Client: Which surface of the target does this nanobody cover?

Consultant: Mainly a strand and the hydrophobic loop after it, plus parts of nearby helices, on a DUF4176 domain-containing protein from Eubacteriales. All structures and binding effects here are computed, not measured.

Client: The target sequence is: MVMNKKIEQLLPIGTVVRIKGAKKRIMIHGIMIKIGDTNYDYAGVLYPEGLLGTESQIAFQAEDIDKIDFIGFIDAERQAFIAEQVIKQESEESNE

The starting nanobody, numbered sequentially rather than by an antibody scheme, is: EVQLVESGGGLVQAGGSLRLSCVASGITADDDVLAWYRQPPGNERDWVATIQLENLQYADSVKGRFTVSRDNAKNTLYLQMNSLEPEDTATYYCWDYNHRIWGQGTLVTVSS

Predicted starting complex, target first:
Amino acid sequence: MVMNKKIEQLLPIGTVVRIKGAKKRIMIHGIMIKIGDTNYDYAGVLYPEGLLGTESQIAFQAEDIDKIDFIGFIDAERQAFIAEQVIKQESEESNE
Amino acid sequence: EVQLVESGGGLVQAGGSLRLSCVASGITADDDVLAWYRQPPGNERDWVATIQLENLQYADSVKGRFTVSRDNAKNTLYLQMNSLEPEDTATYYCWDYNHRIWGQGTLVTVSS
Repeated sequence: MVMNKKIEQLLPIGTVVRIKGAKKRIMIHGIMIKIGDTNYDYAGVLYPEGLLGTESQIAFQAEDIDKIDFIGFIDAERQAFIAEQVIKQESEESNE
Repeated sequence: EVQLVESGGGLVQAGGSLRLSCVASGITADDDVLAWYRQPPGNERDWVATIQLENLQYADSVKGRFTVSRDNAKNTLYLQMNSLEPEDTATYYCWDYNHRIWGQGTLVTVSS
């Protein structure tokens, strides 16, 4: 199982998802998040409220996603960013 | 049991056309976010196009030449490729974001 392949499979920010156990939908606004000792695939905010005066951000894993209601914007700039992250991860694994 | 199977690849002359198919089995992909990716020989996998309902997105390099569509009755995703160029040579993969599965790929070779 190659970790860099998981990075390629990440959903773009702006994606609206439903996660298991939650009534509100979540808009993804961050990927590859580390909180304490735990790595998360995503961070998001409540949809449609966003970060409007709230501190509630939700970290979750790809496996927690129950449904995708809207996929976010994908373009060359986003794909270049993902490619850079794959290369960066491979470099870090090589230096271990 | 759950599979995506691509077909329609082959050898084509520059300027030609091909239509790729991706048939989903073991799942119903009607509401899924589906995508085409391609991997040129010796290179990274590149995004080509994504479809979700009426929302279509294309890589700049294929806009105006490639068209993605779906037939929910056949559980099939299509990629119509026109005005093919040698740089379009790649293995083309179907991806389902919801079920997180790849197809096995279908090779497209565009000769000059």

In its CDR3, Tyr97 touches target Leu11 and Ile71, and Asn98 touches target Ile68. What about serine in place of Tyr97 and histidine in place of Asn98?

Consultant: The pair is predicted to be harmful. No reliable binding mode emerges; losing the aromatic ring may matter, but the mutations aren't separated.

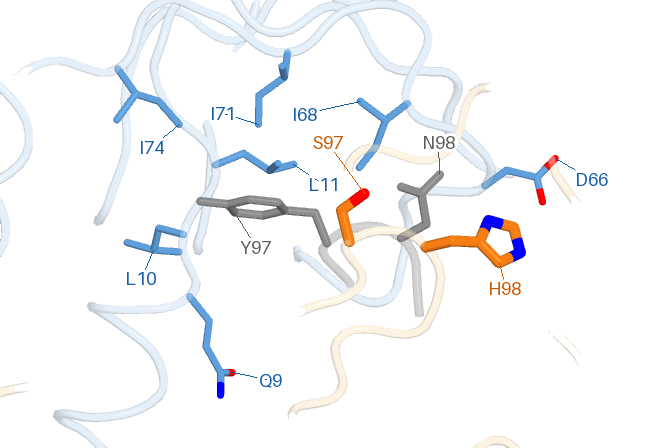
Ser97 and His98 overlaid on the earlier pose near target Leu11, Ile68 and Ile71, with old side chains gray, new ones orange and target residues blue. Each close-up shows one of several predicted models, with close polar atoms joined by dashes; the text counts only contacts that most of the models share.

Client: And arginine in place of Asn55, in CDR2, which grazes target Phe70 and Ile71?

Consultant: That is predicted to be helpful, and the design becomes the running best. Arg55 rests against Phe70 and hydrogen-bonds to Ile71's backbone, probably thanks to its longer reach, although binder Thr50 loses contact with Ile71.

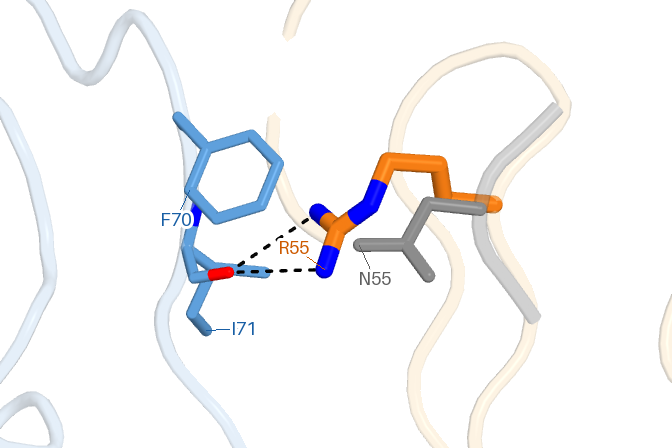
Arginine in place of Asn55, beside target Phe70 and Ile71.

Client: What about serine in place of Asn98, which leans on target Ile68?

Consultant: It is predicted to be harmless, with no gain, so asparagine stays. Serine only brushes Ile68, suggesting that asparagine's contact contributes little.

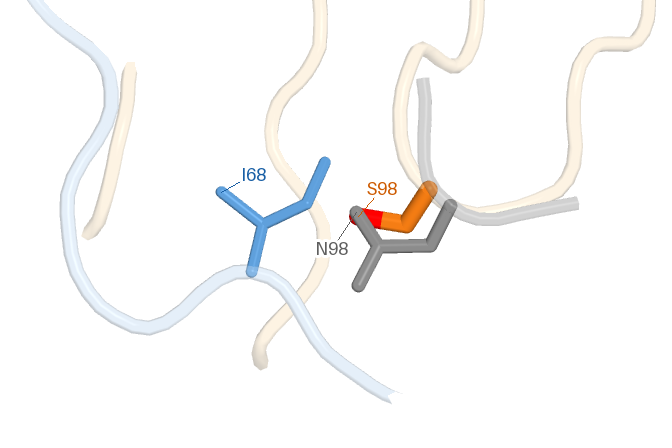
Serine in place of Asn98, beside target Ile68.

Client: In CDR3, Arg100 now lies against target Glu63. How does asparagine in place of Arg100 fare?

Consultant: The mutation is predicted to be harmful. The nanobody finds no convincing placement, perhaps because a short, neutral side chain suits that acidic spot less well.

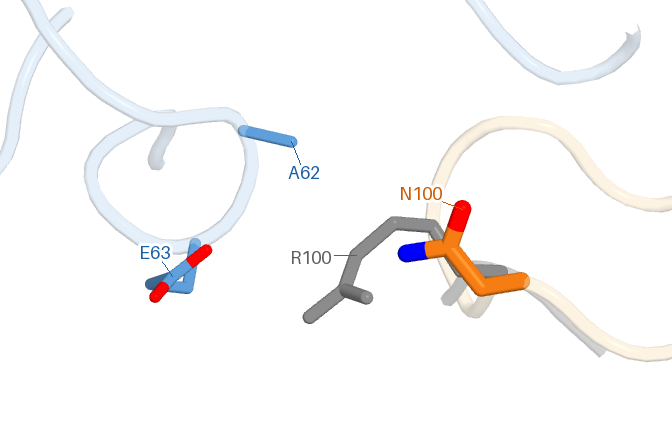
Asparagine in place of Arg100, with target Ala62 and Glu63.

Client: Gln52, in CDR2, hydrogen-bonds to the target backbone at Ile68, Asp69 and Ile71, and touches Phe70 and Ile71. What about asparagine in place of Gln52?

Consultant: Though conservative, it is predicted to be harmful. The pose becomes uncertain; one carbon shorter, the amide probably cannot span those backbone groups.

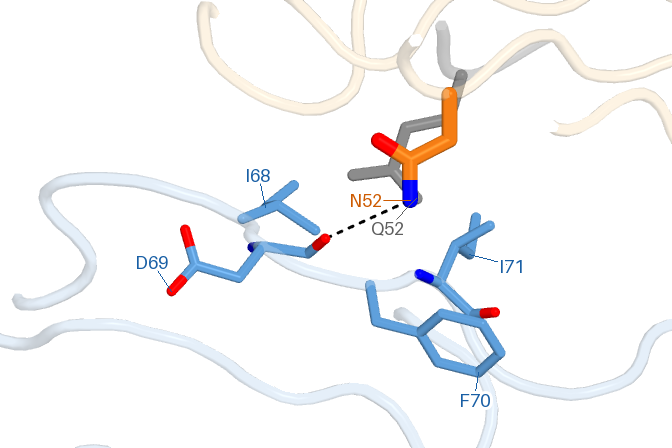
Asparagine in place of Gln52, with target Ile68 through Ile71.

Client: And leucine in place of Asn98, against target Ile68?

Consultant: This is predicted to be very helpful, and it joins Arg55 in the running best. Leu98 contacts target Ile65, Asp66, Lys67 and Ile68, while binder Thr50 picks up target Ile71 and Ile74. Leucine likely buries nonpolar surface along the strand that asparagine and serine leave exposed.

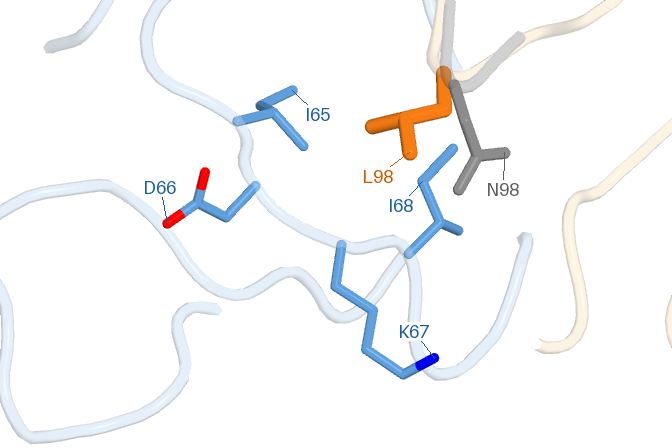
Leucine in place of Asn98, beside target Ile65 through Ile68.

Client: What about tyrosine in place of Gln52, the residue bonding to the target's backbone?

Consultant: It is predicted to be very harmful. The nanobody shifts, Tyr52 meets target Ile26, Leu46 and Ile58, and binder Val33 and Thr50 leave the target loop. The ring is probably too bulky for the original site.

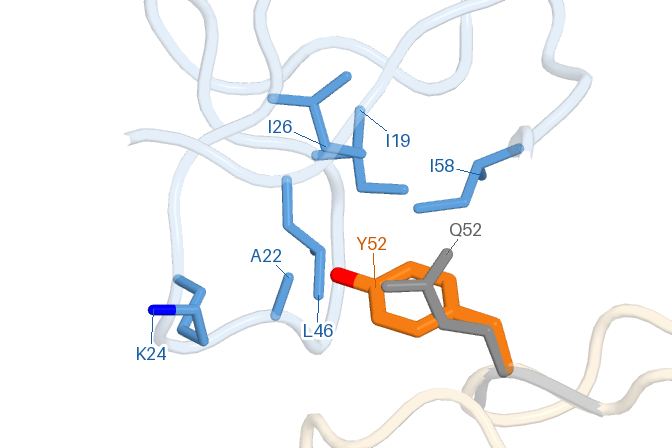
Tyrosine in place of Gln52 near target Ile26, Leu46 and Ile58, with the old binder overlaid on the new pose.

Client: Asp31, in CDR1, skims target Lys67, and Thr50 sits on target Ile71 and Ile74. What about tyrosine in place of Asp31 with arginine in place of Thr50?

Consultant: Together they are predicted to be very harmful, leaving no dependable pose. A large charged residue may fit poorly against two isoleucines, though either mutation could contribute.

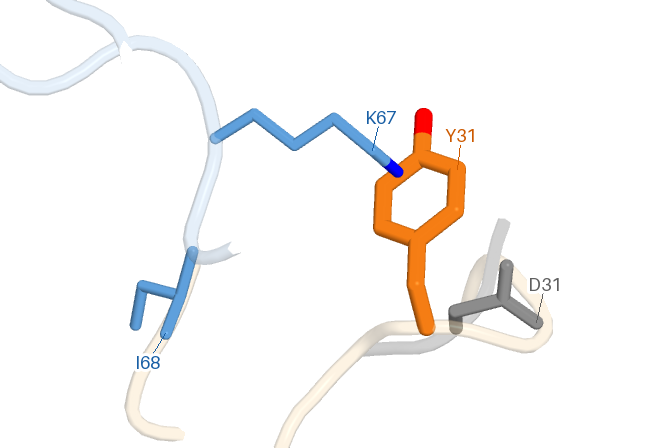
Tyrosine in place of Asp31, overlaid on the earlier pose near target Lys67 and Ile68.

Client: And lysine in place of Arg100, which now touches target Ala62 and Glu63?

Consultant: The swap is predicted to be harmful. Lysine hardly reaches target Gln9 and Ala62. Positive charge alone seems insufficient; arginine's broad, flat tip may pack better.

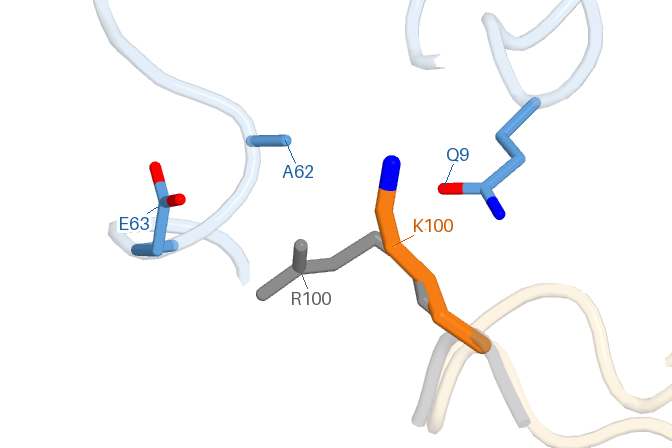
Lysine in place of Arg100, near target Gln9, Ala62 and Glu63.

Client: What about glutamine in place of Trp95, a CDR3 residue resting on target Gln9?

Consultant: Losing tryptophan is predicted to be harmful. Gln95 makes only faint contact with Gln9, and binder Thr50 loses both target isoleucines. New hydrogen bonds, from binder Arg45 to target Asn4 and from binder Arg100's backbone to Gln9, apparently don't replace the lost packing.

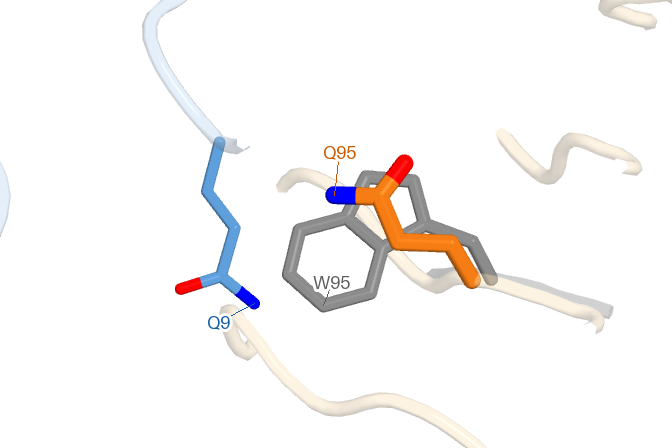
Glutamine in place of Trp95, beside target Gln9.

Client: Arg55 engages target Phe70 and Ile71, and Arg100 target Ala62 and Glu63. How about lysine in place of Arg55 and glutamate in place of Arg100?

Consultant: That combination is predicted to be very harmful. Lys55 keeps the backbone bond and packing, but Glu100 only grazes Ala62, and binder Thr50 loses target Ile74. A negative charge near Glu63 is the likelier cause, though it isn't isolated.

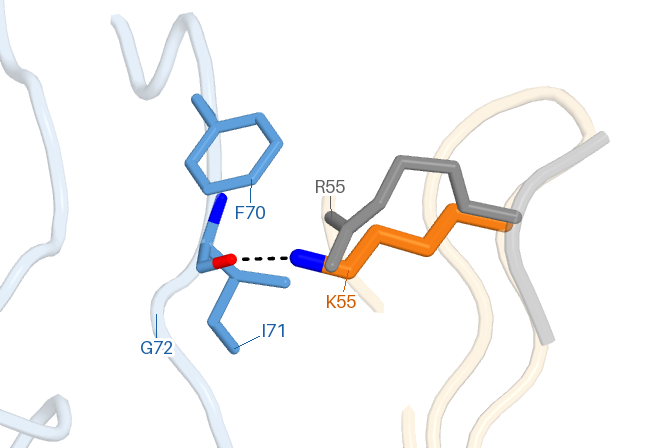
Lysine in place of Arg55, beside target Phe70, Ile71 and Gly72.

Client: And isoleucine in place of Leu98, which covers target Ile65 through Ile68?

Consultant: It is predicted to be very harmful. Ile98 keeps only Ile68, and binder Thr50 and Gln57 lose their packing against target Ile74. Both isomers are hydrophobic, so where the side chain branches probably matters.

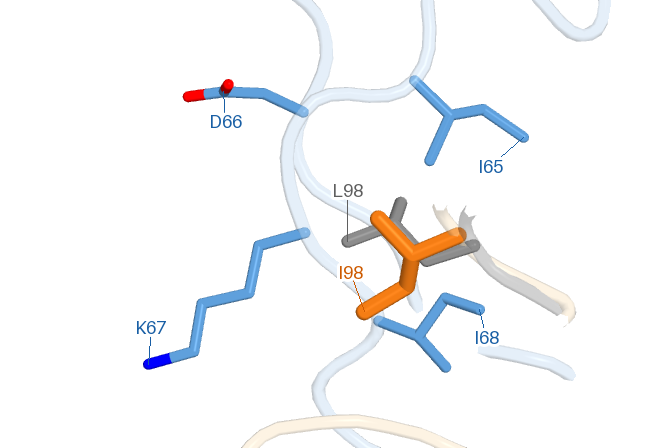
Isoleucine in place of Leu98, beside target Ile65 through Ile68.

Client: What about proline in place of Leu98, on that same stretch, with tyrosine in place of Asp30, which has no consistent target contact?

Consultant: These mutations are predicted to be very harmful, and no clear pose remains. Proline may remove leucine's packing and distort CDR3; tyrosine's share is unknown.

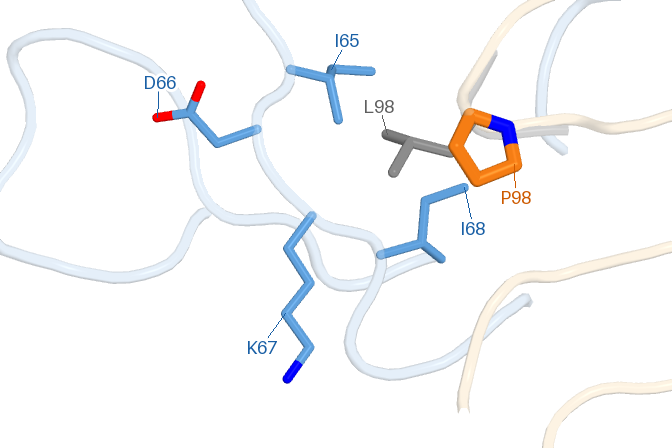
Proline in place of Leu98, with target Ile65 through Ile68.

Client: And tyrosine in place of Asp31, at the edge of target Lys67, with methionine in place of Gln52, the backbone-bonding residue?

Consultant: The pair is predicted to be very harmful. Tyr31 touches target Lys67 and Asp69 and bonds backbone to backbone with Ile68. Met52 lies along target Ile68 through Ile71, and binder Thr50 loses target Ile74. The added contacts probably cannot make up for glutamine's hydrogen bonds.

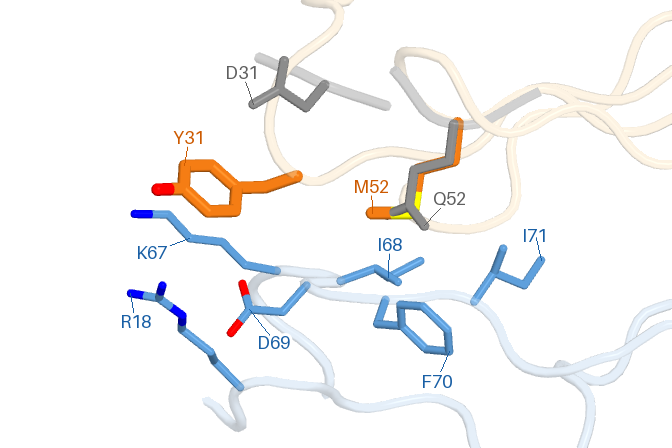
Methionine in place of Gln52 and tyrosine in place of Asp31, near target Lys67 through Ile71.

Client: Val33, in CDR1, touches target Ile68 and Ile71. Gln57, in CDR2, bonds to the backbone of target Gly72 and Ile74 and leans on Ile74. What about alanine in place of Val33 and methionine in place of Gln57?

Consultant: Jointly they are predicted to be helpful, and both enter the running best. Ala33 keeps Ile71, and Met57 lies against target Phe73 and Ile74. Binder Arg55 adds packing against Ile71, while Gln52 loses target Asp69 and Phe70. Hydrophobic contact with the loop may outweigh the lost hydrogen bonds, but neither mutation can take sole credit.

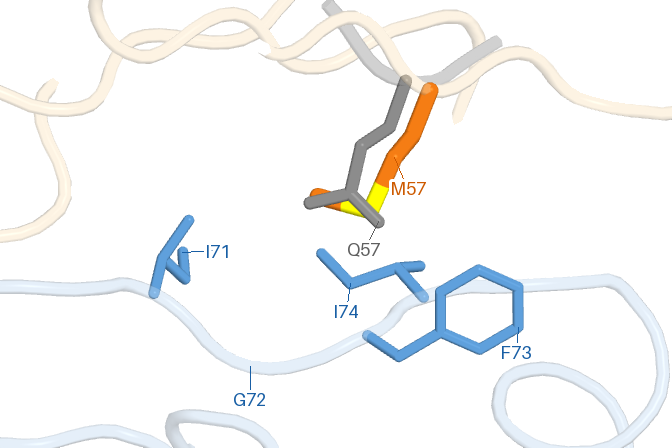
Methionine in place of Gln57, beside target Ile71 through Ile74.

Client: Met57 touches target Phe73 and Ile74, and Tyr97 target Leu11 and Ile71. What about proline in place of Met57 and arginine in place of Tyr97?

Consultant: That is predicted to be very harmful. No trustworthy pose emerges, plausibly because two hydrophobic patches lose their partners at once.

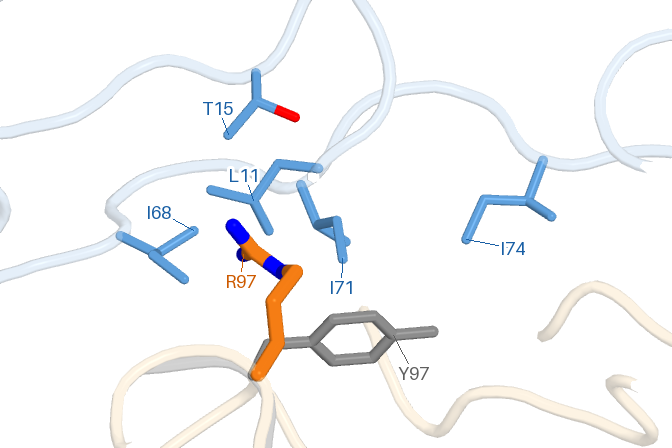
Arginine in place of Tyr97, overlaid on the earlier pose near target Leu11, Ile68 and Ile71.

Client: Which design is best overall?

Consultant: The one carrying Ala33, Arg55, Met57 and Leu98, predicted to be far better than the start, with a confidently modelled interface: EVQLVESGGGLVQAGGSLRLSCVASGITADDDALAWYRQPPGNERDWVATIQLERLMYADSVKGRFTVSRDNAKNTLYLQMNSLEPEDTATYYCWDYLHRIWGQGTLVTVSS

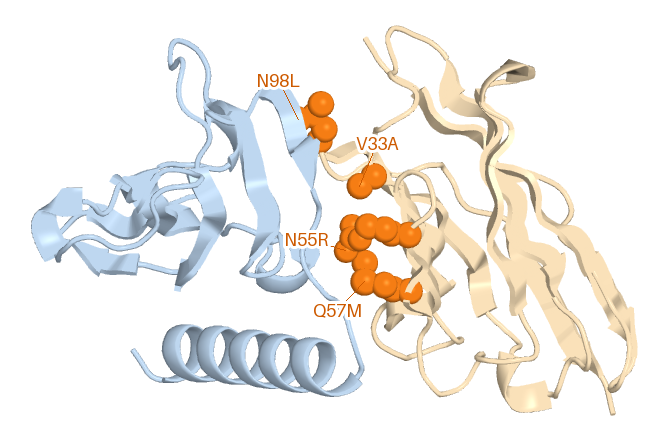
The final complex, with the target pale blue, the binder pale orange and the mutated side chains as orange spheres.

Client: So what does this target want from a binder?

Consultant: The predictions favor well-fitted hydrophobic side chains: Leu98 on target Ile65 through Ile68 and, on evidence from paired mutations only, Met57 on target Phe73 and Ile74, and Tyr97 on target Leu11 and Ile71. They also favor hydrogen bonds to the target backbone around Ile71, from glutamine at binder position 52 and a long donor such as arginine at 55.

Around that core, they favor keeping Trp95 against target Gln9 and Arg100 by target Ala62. The binder's small Ala33 and Thr50 sit on target Ile71, and its framework Trp47 covers target Ile74 and Gln79.

They argue against shortening or enlarging Gln52, isoleucine at 98, and trading Trp95 or Arg100 for smaller polar residues. Less certainly, they disfavor proline at 57 or 98, arginine at 50 or 97, and an acid at 100.